# A nanobody against a homeobox domain-containing protein of Meloidogyne incognita

Target sequence: MFSEKSLISLLEHRFSEQKYLASTERALLASQLKIRDGQVKTWFQNRRTKWRRKIDEEESKKKSERK

Starting nanobody (VHH), numbered sequentially along the chain: QVQLVESGGGLVQAGDSLRLSCAASGLTSSLYESGWFRQAPGREREFVASILRVGLTFYGTDSVKGRFAISRDNAKNTMYLQMNSLKPEDTAVYYCAATSTYNSPSDFDYWGQGTQVTVSS

Backbone model:
């Protein structure tokens, strides 16, 4: 049984280990979490977008801090 | 138009090394992320490695980490995948891929034609 908080925690943990899932890995994770395969796919796509944006912002901030 | 061309594939024996190259042309701006995927017969395309414009690198599975290394030569617009300690399960068509933006819905917008890597036991 997974609460919404527990579900998000499990997805975040997996993302910290692996940014991209193969379809078999994604289907297994979806089954383990009792959600649709497409929901995991979309979650990872959105999470990668947020992750990339954060990296870009952090690197831009570092470049400007010495000026 | 952006074009990606892979090279360096071939037939090798288990334990050998190979270095794949991905040359980019037609660029109007720097690429945000470049990477490698692979597809073995009967399997879905699998993420192998990527490198961001800022130099950070990421790898797919634990079996790839420590054996493969992605790198880039910005002056040549060329990305490399050094593959060491090759195993038969590394046999696949290897594709380079890239994007010029961090918010692409498909992650990678440009793809090469692929280069075959075959590792015999």
């Amino acid at each position: 049984m997974f609460s919404e908080k527990s579900l998000i925690s499990l997805l975040e943990h997996r993302f910290s280990e692996q940014k991209y899932l193969a379809s078999t890995e994604r289907a297994l994770l979806a089954s383990q979490l009792k959600i649709r395969d497409g929901q995991v796919k979309t979650w990872f796509q959105n999470r990668r977008t947020k992750w990339r944006r954060k990296i870009d912002e952090e690197e831009s901030k570092k470049k400007s801090e010495r000026k | 138009q952006v074009q990606l061309v892979e090279s360096g594939g071939g037939l090798v024996q288990a334990g050998d090394s190979l270095r794949l190259s991905c040359a980019a042309s037609g660029l109007t701006s720097s690429l945000y992320e470049s990477g490698w995927f692979r597809q073995a017969p009967g399997r879905e395309r699998e993420f192998v490695a990527s490198i961001l414009r800022v130099g950070l690198t990421f790898y797919g599975t634990d079996s790839v980490k420590g054996r493969f290394a992605i790198s880039r030569d910005n002056a040549k617009n060329t990305m490399y995948l050094q593959m060491n300690s090759l195993k038969p399960e590394d046999t696949a068509v290897y594709y380079c891929a890239a994007t010029s933006t961090y918010n692409s819905p498909s992650d990678f917008d440009y793809w090469g034609q692929g280069t075959q890597v075959t590792v015999s036991s």

Every structure and effect reported here comes from computation rather than measurement.

## R53P

Predicted affinity fell with R53P relative to the baseline, the best design so far and at this point the starting nanobody. Binder R53, in CDR2, had formed a salt bridge with target D56. Proline removed the charge and constrained the backbone, and either may explain why the mutant could not be placed reliably on the target.

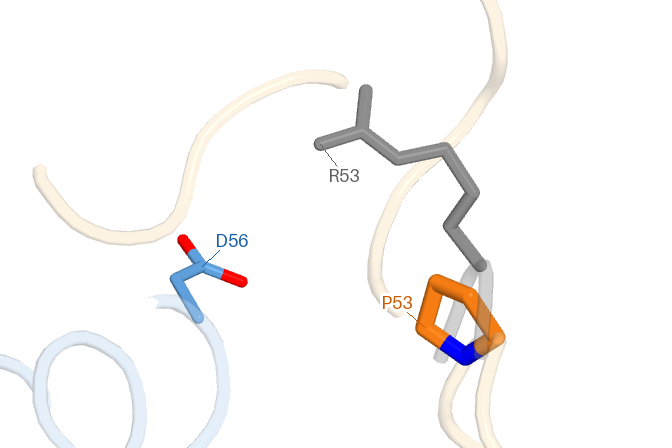
R53P near target D56, with the old side chain gray, the new one orange and target residues blue. In every panel, a dashed line is a polar contact in that particular model; the text follows the consensus of the predictions, so the two can differ.

## D107F

The predicted effect of D107F was negative. The CDR3 aspartate had paired with target R48 and R52, whereas the mutant had no dependable binding mode. A phenyl ring offers no negative charge to two arginines, which was probably the cost.

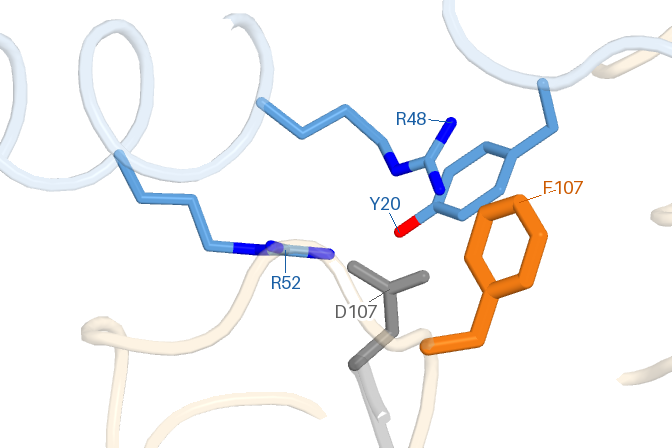
D107F, laid onto the earlier design's pose, with target Y20, R48 and R52.

## Y102I

Y102I left predicted affinity essentially unchanged and was not retained. Isoleucine at this CDR3 position lay against target R52, R53 and D56, as tyrosine had. In this setting, nonpolar contact with those residues apparently did not require an aromatic ring.

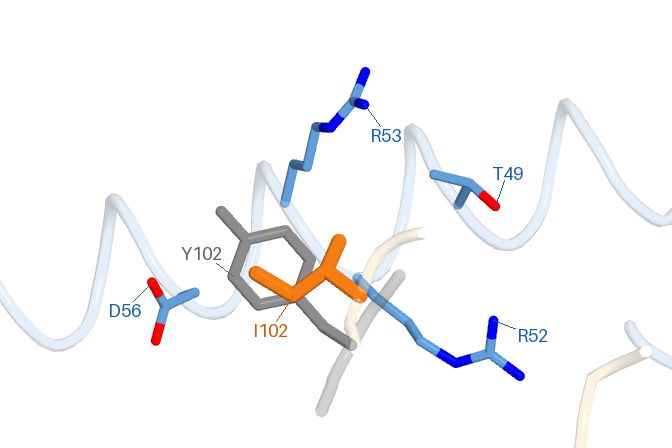
Y102I with target T49, R52, R53 and D56.

## L52G + F58W + Y102F

The modelled interface deteriorated with L52G + F58W + Y102F. In the baseline, CDR2 residue L52 touched target I55, its neighbor F58 touched target K19 and W51, and Y102 rested on target R52, R53 and D56. The mutant's placement was uncertain, and the losses of a side chain and a hydroxyl could not be separated from the gain of a bulkier ring.

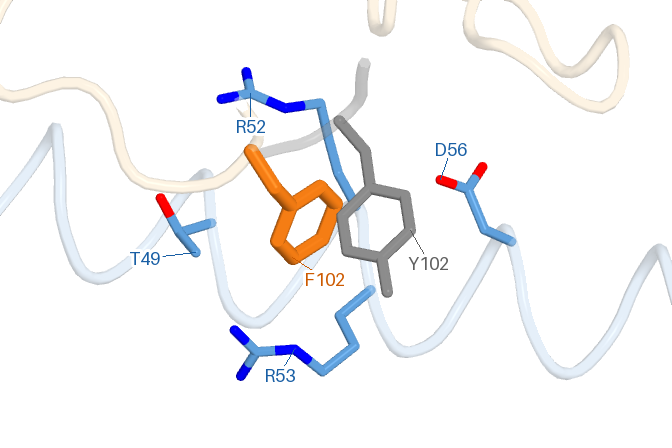
Y102F with target T49, R52, R53 and D56.

## F58Y

F58Y was predicted to strengthen binding and became the baseline. Tyrosine kept the packing against target K19 and W51, a lysine chain and an indole that both offer nonpolar surface. No new interaction appeared for the hydroxyl, so the contacts did not account for the gain.

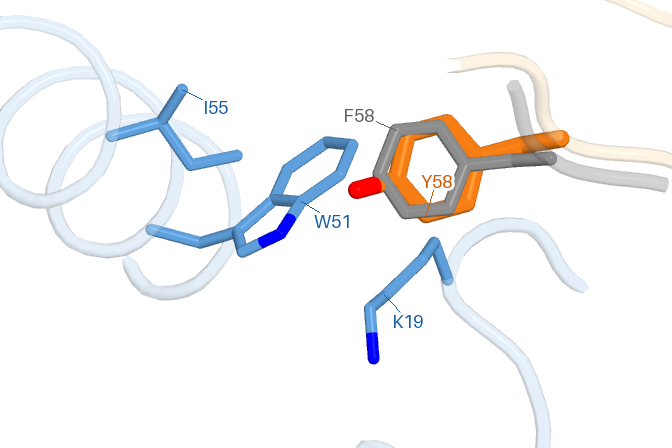
F58Y with target K19, W51 and I55.

## S104P

Predicted affinity was lower with S104P. The CDR3 serine had only grazed target T49, and proline made no lasting contact. Binder Y102 gained a hydrogen bond to target D56, but binder Y32, in CDR1, lost its packing on target R52 and its hydrogen bond to that residue's backbone. The effect may therefore have been indirect, through a change in loop shape.

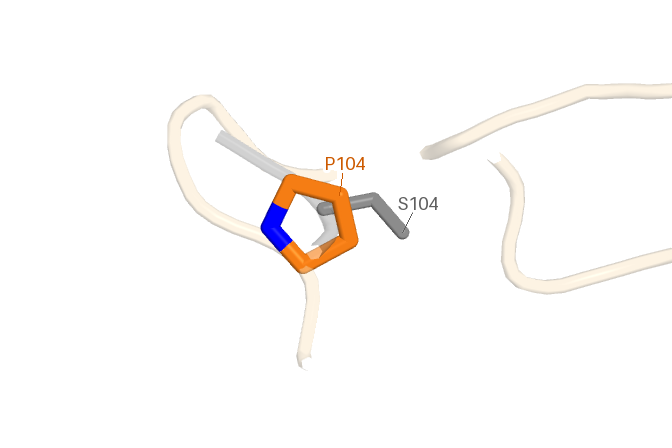
S104P, with no target residue close enough to be drawn.

## L52K

The predicted effect of L52K was neutral, and leucine stayed. It had lain against target W51 and I55, whereas lysine brought a positive charge near target R52. Such a pairing is normally repulsive, but the nanobody also adopted a different pose, so the result said little about how well lysine suited the original site.

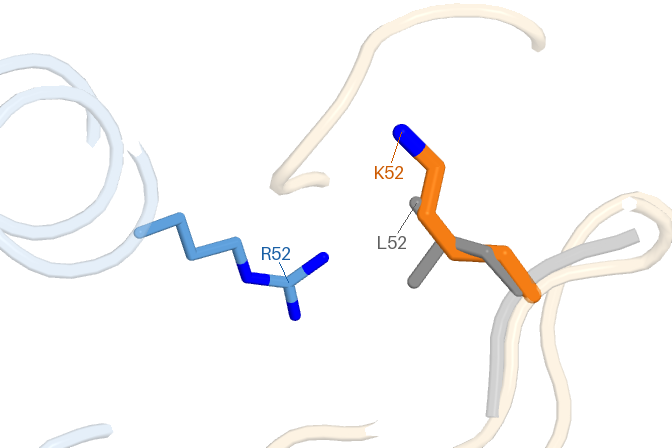
L52K near target R52, with the old binder laid onto the new pose.

## Y58L

Predicted affinity held steady with Y58L, which was not carried forward. Leucine still met target K19 and W51 and also reached Y20. Binder L56 gained contact with target W51, and the backbone of binder G60 hydrogen-bonded to target Q18, while binder L52 lost target I55. These changes may have offset one another.

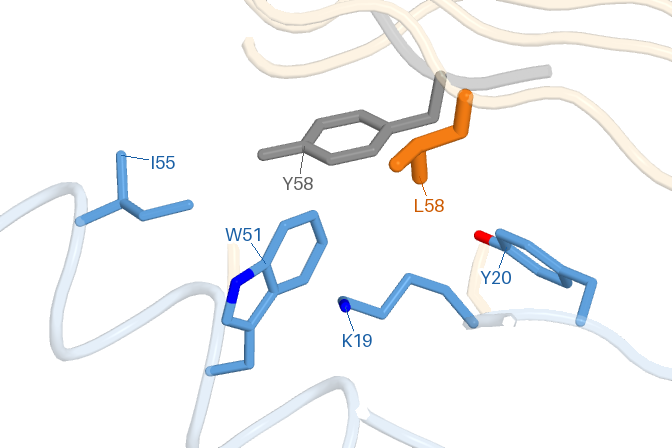
Y58L with target K19, Y20, W51 and I55.

## Y102F + D107E + F108L

Together, the CDR3 mutations Y102F + D107E + F108L were predicted to weaken binding. F102 kept target R53 and D56 but lost R52, and the longer E107 bridged to target R48 alone. L108 only brushed target Y20 and R52, where phenylalanine had packed against Y20, although framework F37 now reached that tyrosine. Binder Y32 also lost its hold on target R52. Poorer engagement of this arginine was a plausible cause, though no single mutation could be blamed.

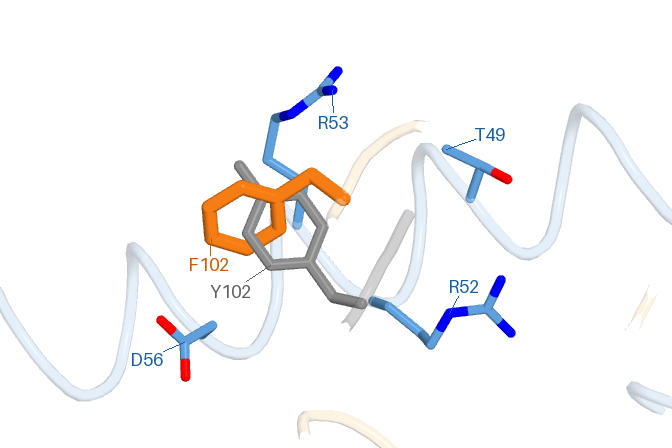
Y102F with target T49, R52, R53 and D56.

## D107Q

With D107Q, predicted affinity fell. Glutamine packed against target Q45 and R48, hydrogen-bonding to the backbone of the first and to the second, but the salt bridges to R48 and R52 were gone. Neutral hydrogen bonds seemed a poor substitute for a carboxylate serving both arginines.

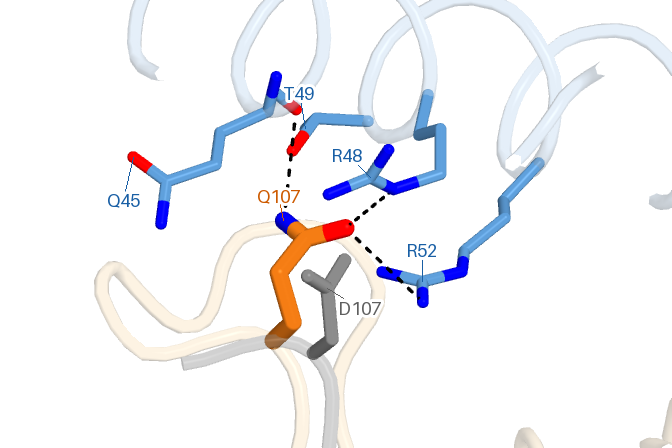
D107Q with target Q45, R48, T49 and R52.

## Y32K + S104P + P105T

Predicted affinity rose with Y32K + S104P + P105T, and all three mutations entered the baseline. K32 exchanged the tyrosine's contacts with target R52 for a salt bridge to target D56. In CDR3, P104 and T105 each made a backbone hydrogen bond to target Q45, where their predecessors had scarcely reached the target.

Binder T61 gained packing on target E25, and binder D107 on target R52. Binder E33 and F108 lost their contacts with target Y20, and binder R53 its bridge to D56. Since S104P alone had been unfavorable, the gain presumably depended on one or both of its companions.

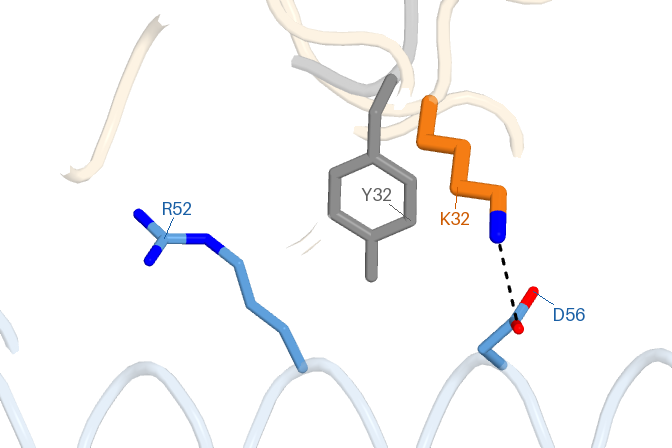
Y32K with target R52 and D56.

## L52F

The modelled interface improved with L52F, giving a new baseline. Leucine had been touching only target I55, whereas phenylalanine spanned W51, R52 and I55. Its broad ring probably suited this helical patch of indole, arginine and aliphatic surface. Binder F37 and L56 also gained packing on target Y20 and I55 respectively, and binder Y58 hydrogen-bonded to the backbone of target K19, while binder T61 left target E25.

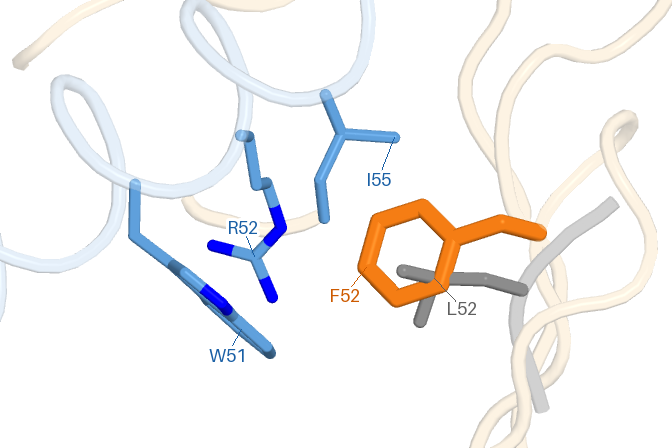
L52F with target W51, R52 and I55.

## Y102L

Predicted affinity was far lower with Y102L. Tyrosine had packed against target R52 and D56 and made a backbone hydrogen bond to target R53. Leucine touched all three without that bond. The contacts hardly explained so large a drop, and because isoleucine had been tolerated in an earlier baseline, side-chain shape or the changed surroundings may have mattered.

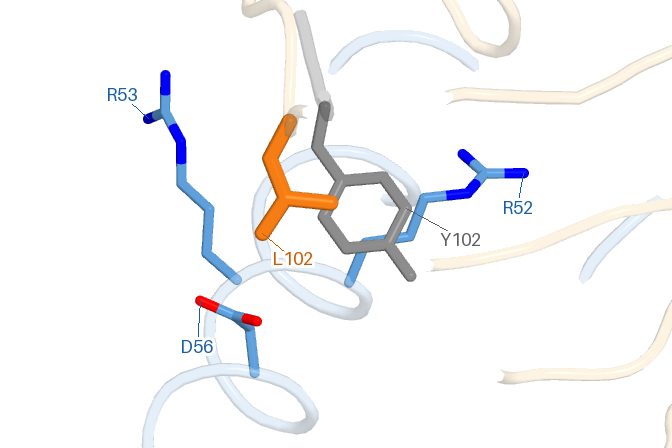
Y102L with target R52, R53 and D56.

## F52T

F52T was predicted to weaken binding greatly. The small, polar threonine kept none of the ring's steady contacts with target W51, R52 and I55. Binder L56 lost target I55, Y58 its hydrogen bond to target K19, and D107 its packing on target R52, while P104 gained contact with target T49. The ring appeared to support its neighbors as well as cover its own patch.

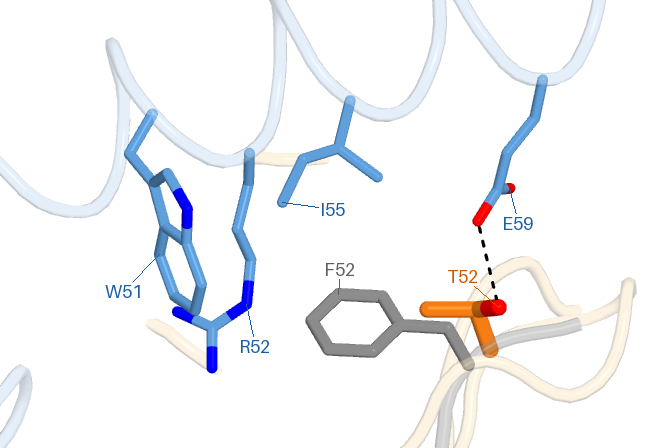
F52T with target W51, R52, I55 and E59.

## K32V

The predicted effect of K32V was negative. Valine packed against target R52 and D56 but could not replace the lysine's salt bridge to D56. Binder R53 switched from target E59 to D56, binder E33 and F108 regained target Y20 as F37 lost it, and binder D107 stopped packing on target R52. In this baseline, a charge at position 32 seemed preferable, perhaps because it let both acidic residues have partners.

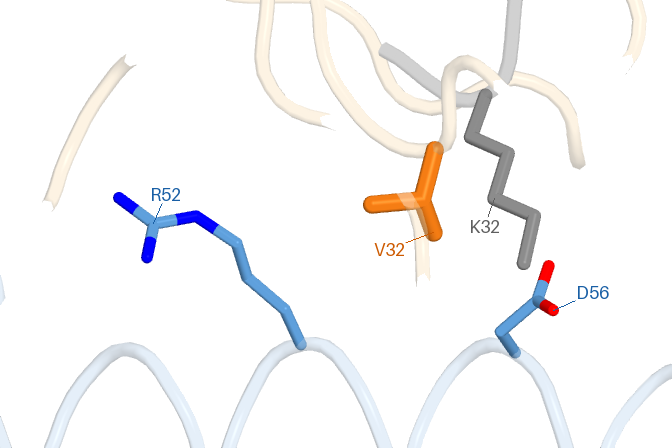
K32V with target R52 and D56.

## S106P

Predicted affinity fell with S106P. The CDR3 serine had made marginal contact with target Q45, and proline made none that persisted. So small a loss did not explain the outcome, though proline may have restricted the backbone between binder T105 and D107, both of which engaged the target.

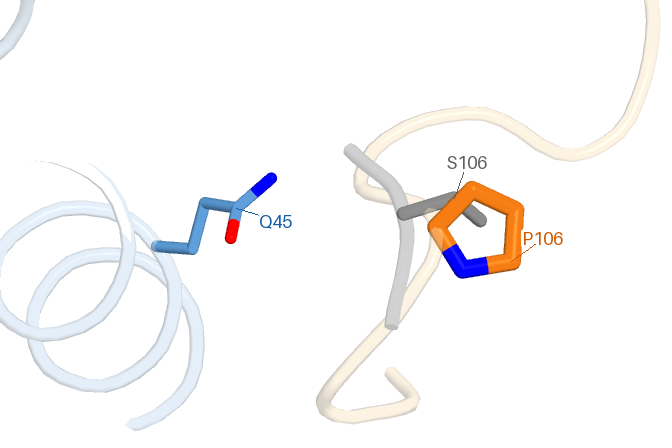
S106P with target Q45.

## What the predictions favored

The best design carried Y32K + L52F + F58Y + S104P + P105T. Its predicted affinity was far higher than that of the starting nanobody, and its interface was modelled with moderate confidence.

Final sequence: QVQLVESGGGLVQAGDSLRLSCAASGLTSSLKESGWFRQAPGREREFVASIFRVGLTYYGTDSVKGRFAISRDNAKNTMYLQMNSLKPEDTAVYYCAATSTYNPTSDFDYWGQGTQVTVSS

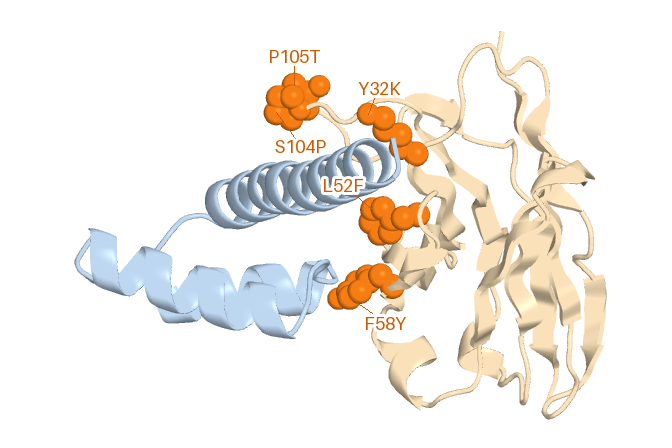
The whole final complex, with the target pale blue, the binder pale orange and side chains that differ from the start as orange spheres.

The predictions favored complementary charges along the target's helical face. Binder D107 paired with target R48 and R52, and binder E33 with R52, while binder K32 and R53 paired with target D56 and E59. At the framework edge, binder E44 met target R26.

They also favored aromatic packing: binder F52 over target W51, R52 and I55, and binder Y102 against target R52 and D56. Binder Y58, F37 and F47 covered the target loop around K19 and Y20, although leucine had been tolerated at 58. In CDR3, binder N103 and T105 added backbone hydrogen bonds to target T49 and Q45.

The changes to avoid, by these predictions, were loss of charge at binder positions 32 or 107, a small side chain at 52, leucine at 102, and proline at 53 or 106. Proline at 104 was favored only in company with K32 and T105.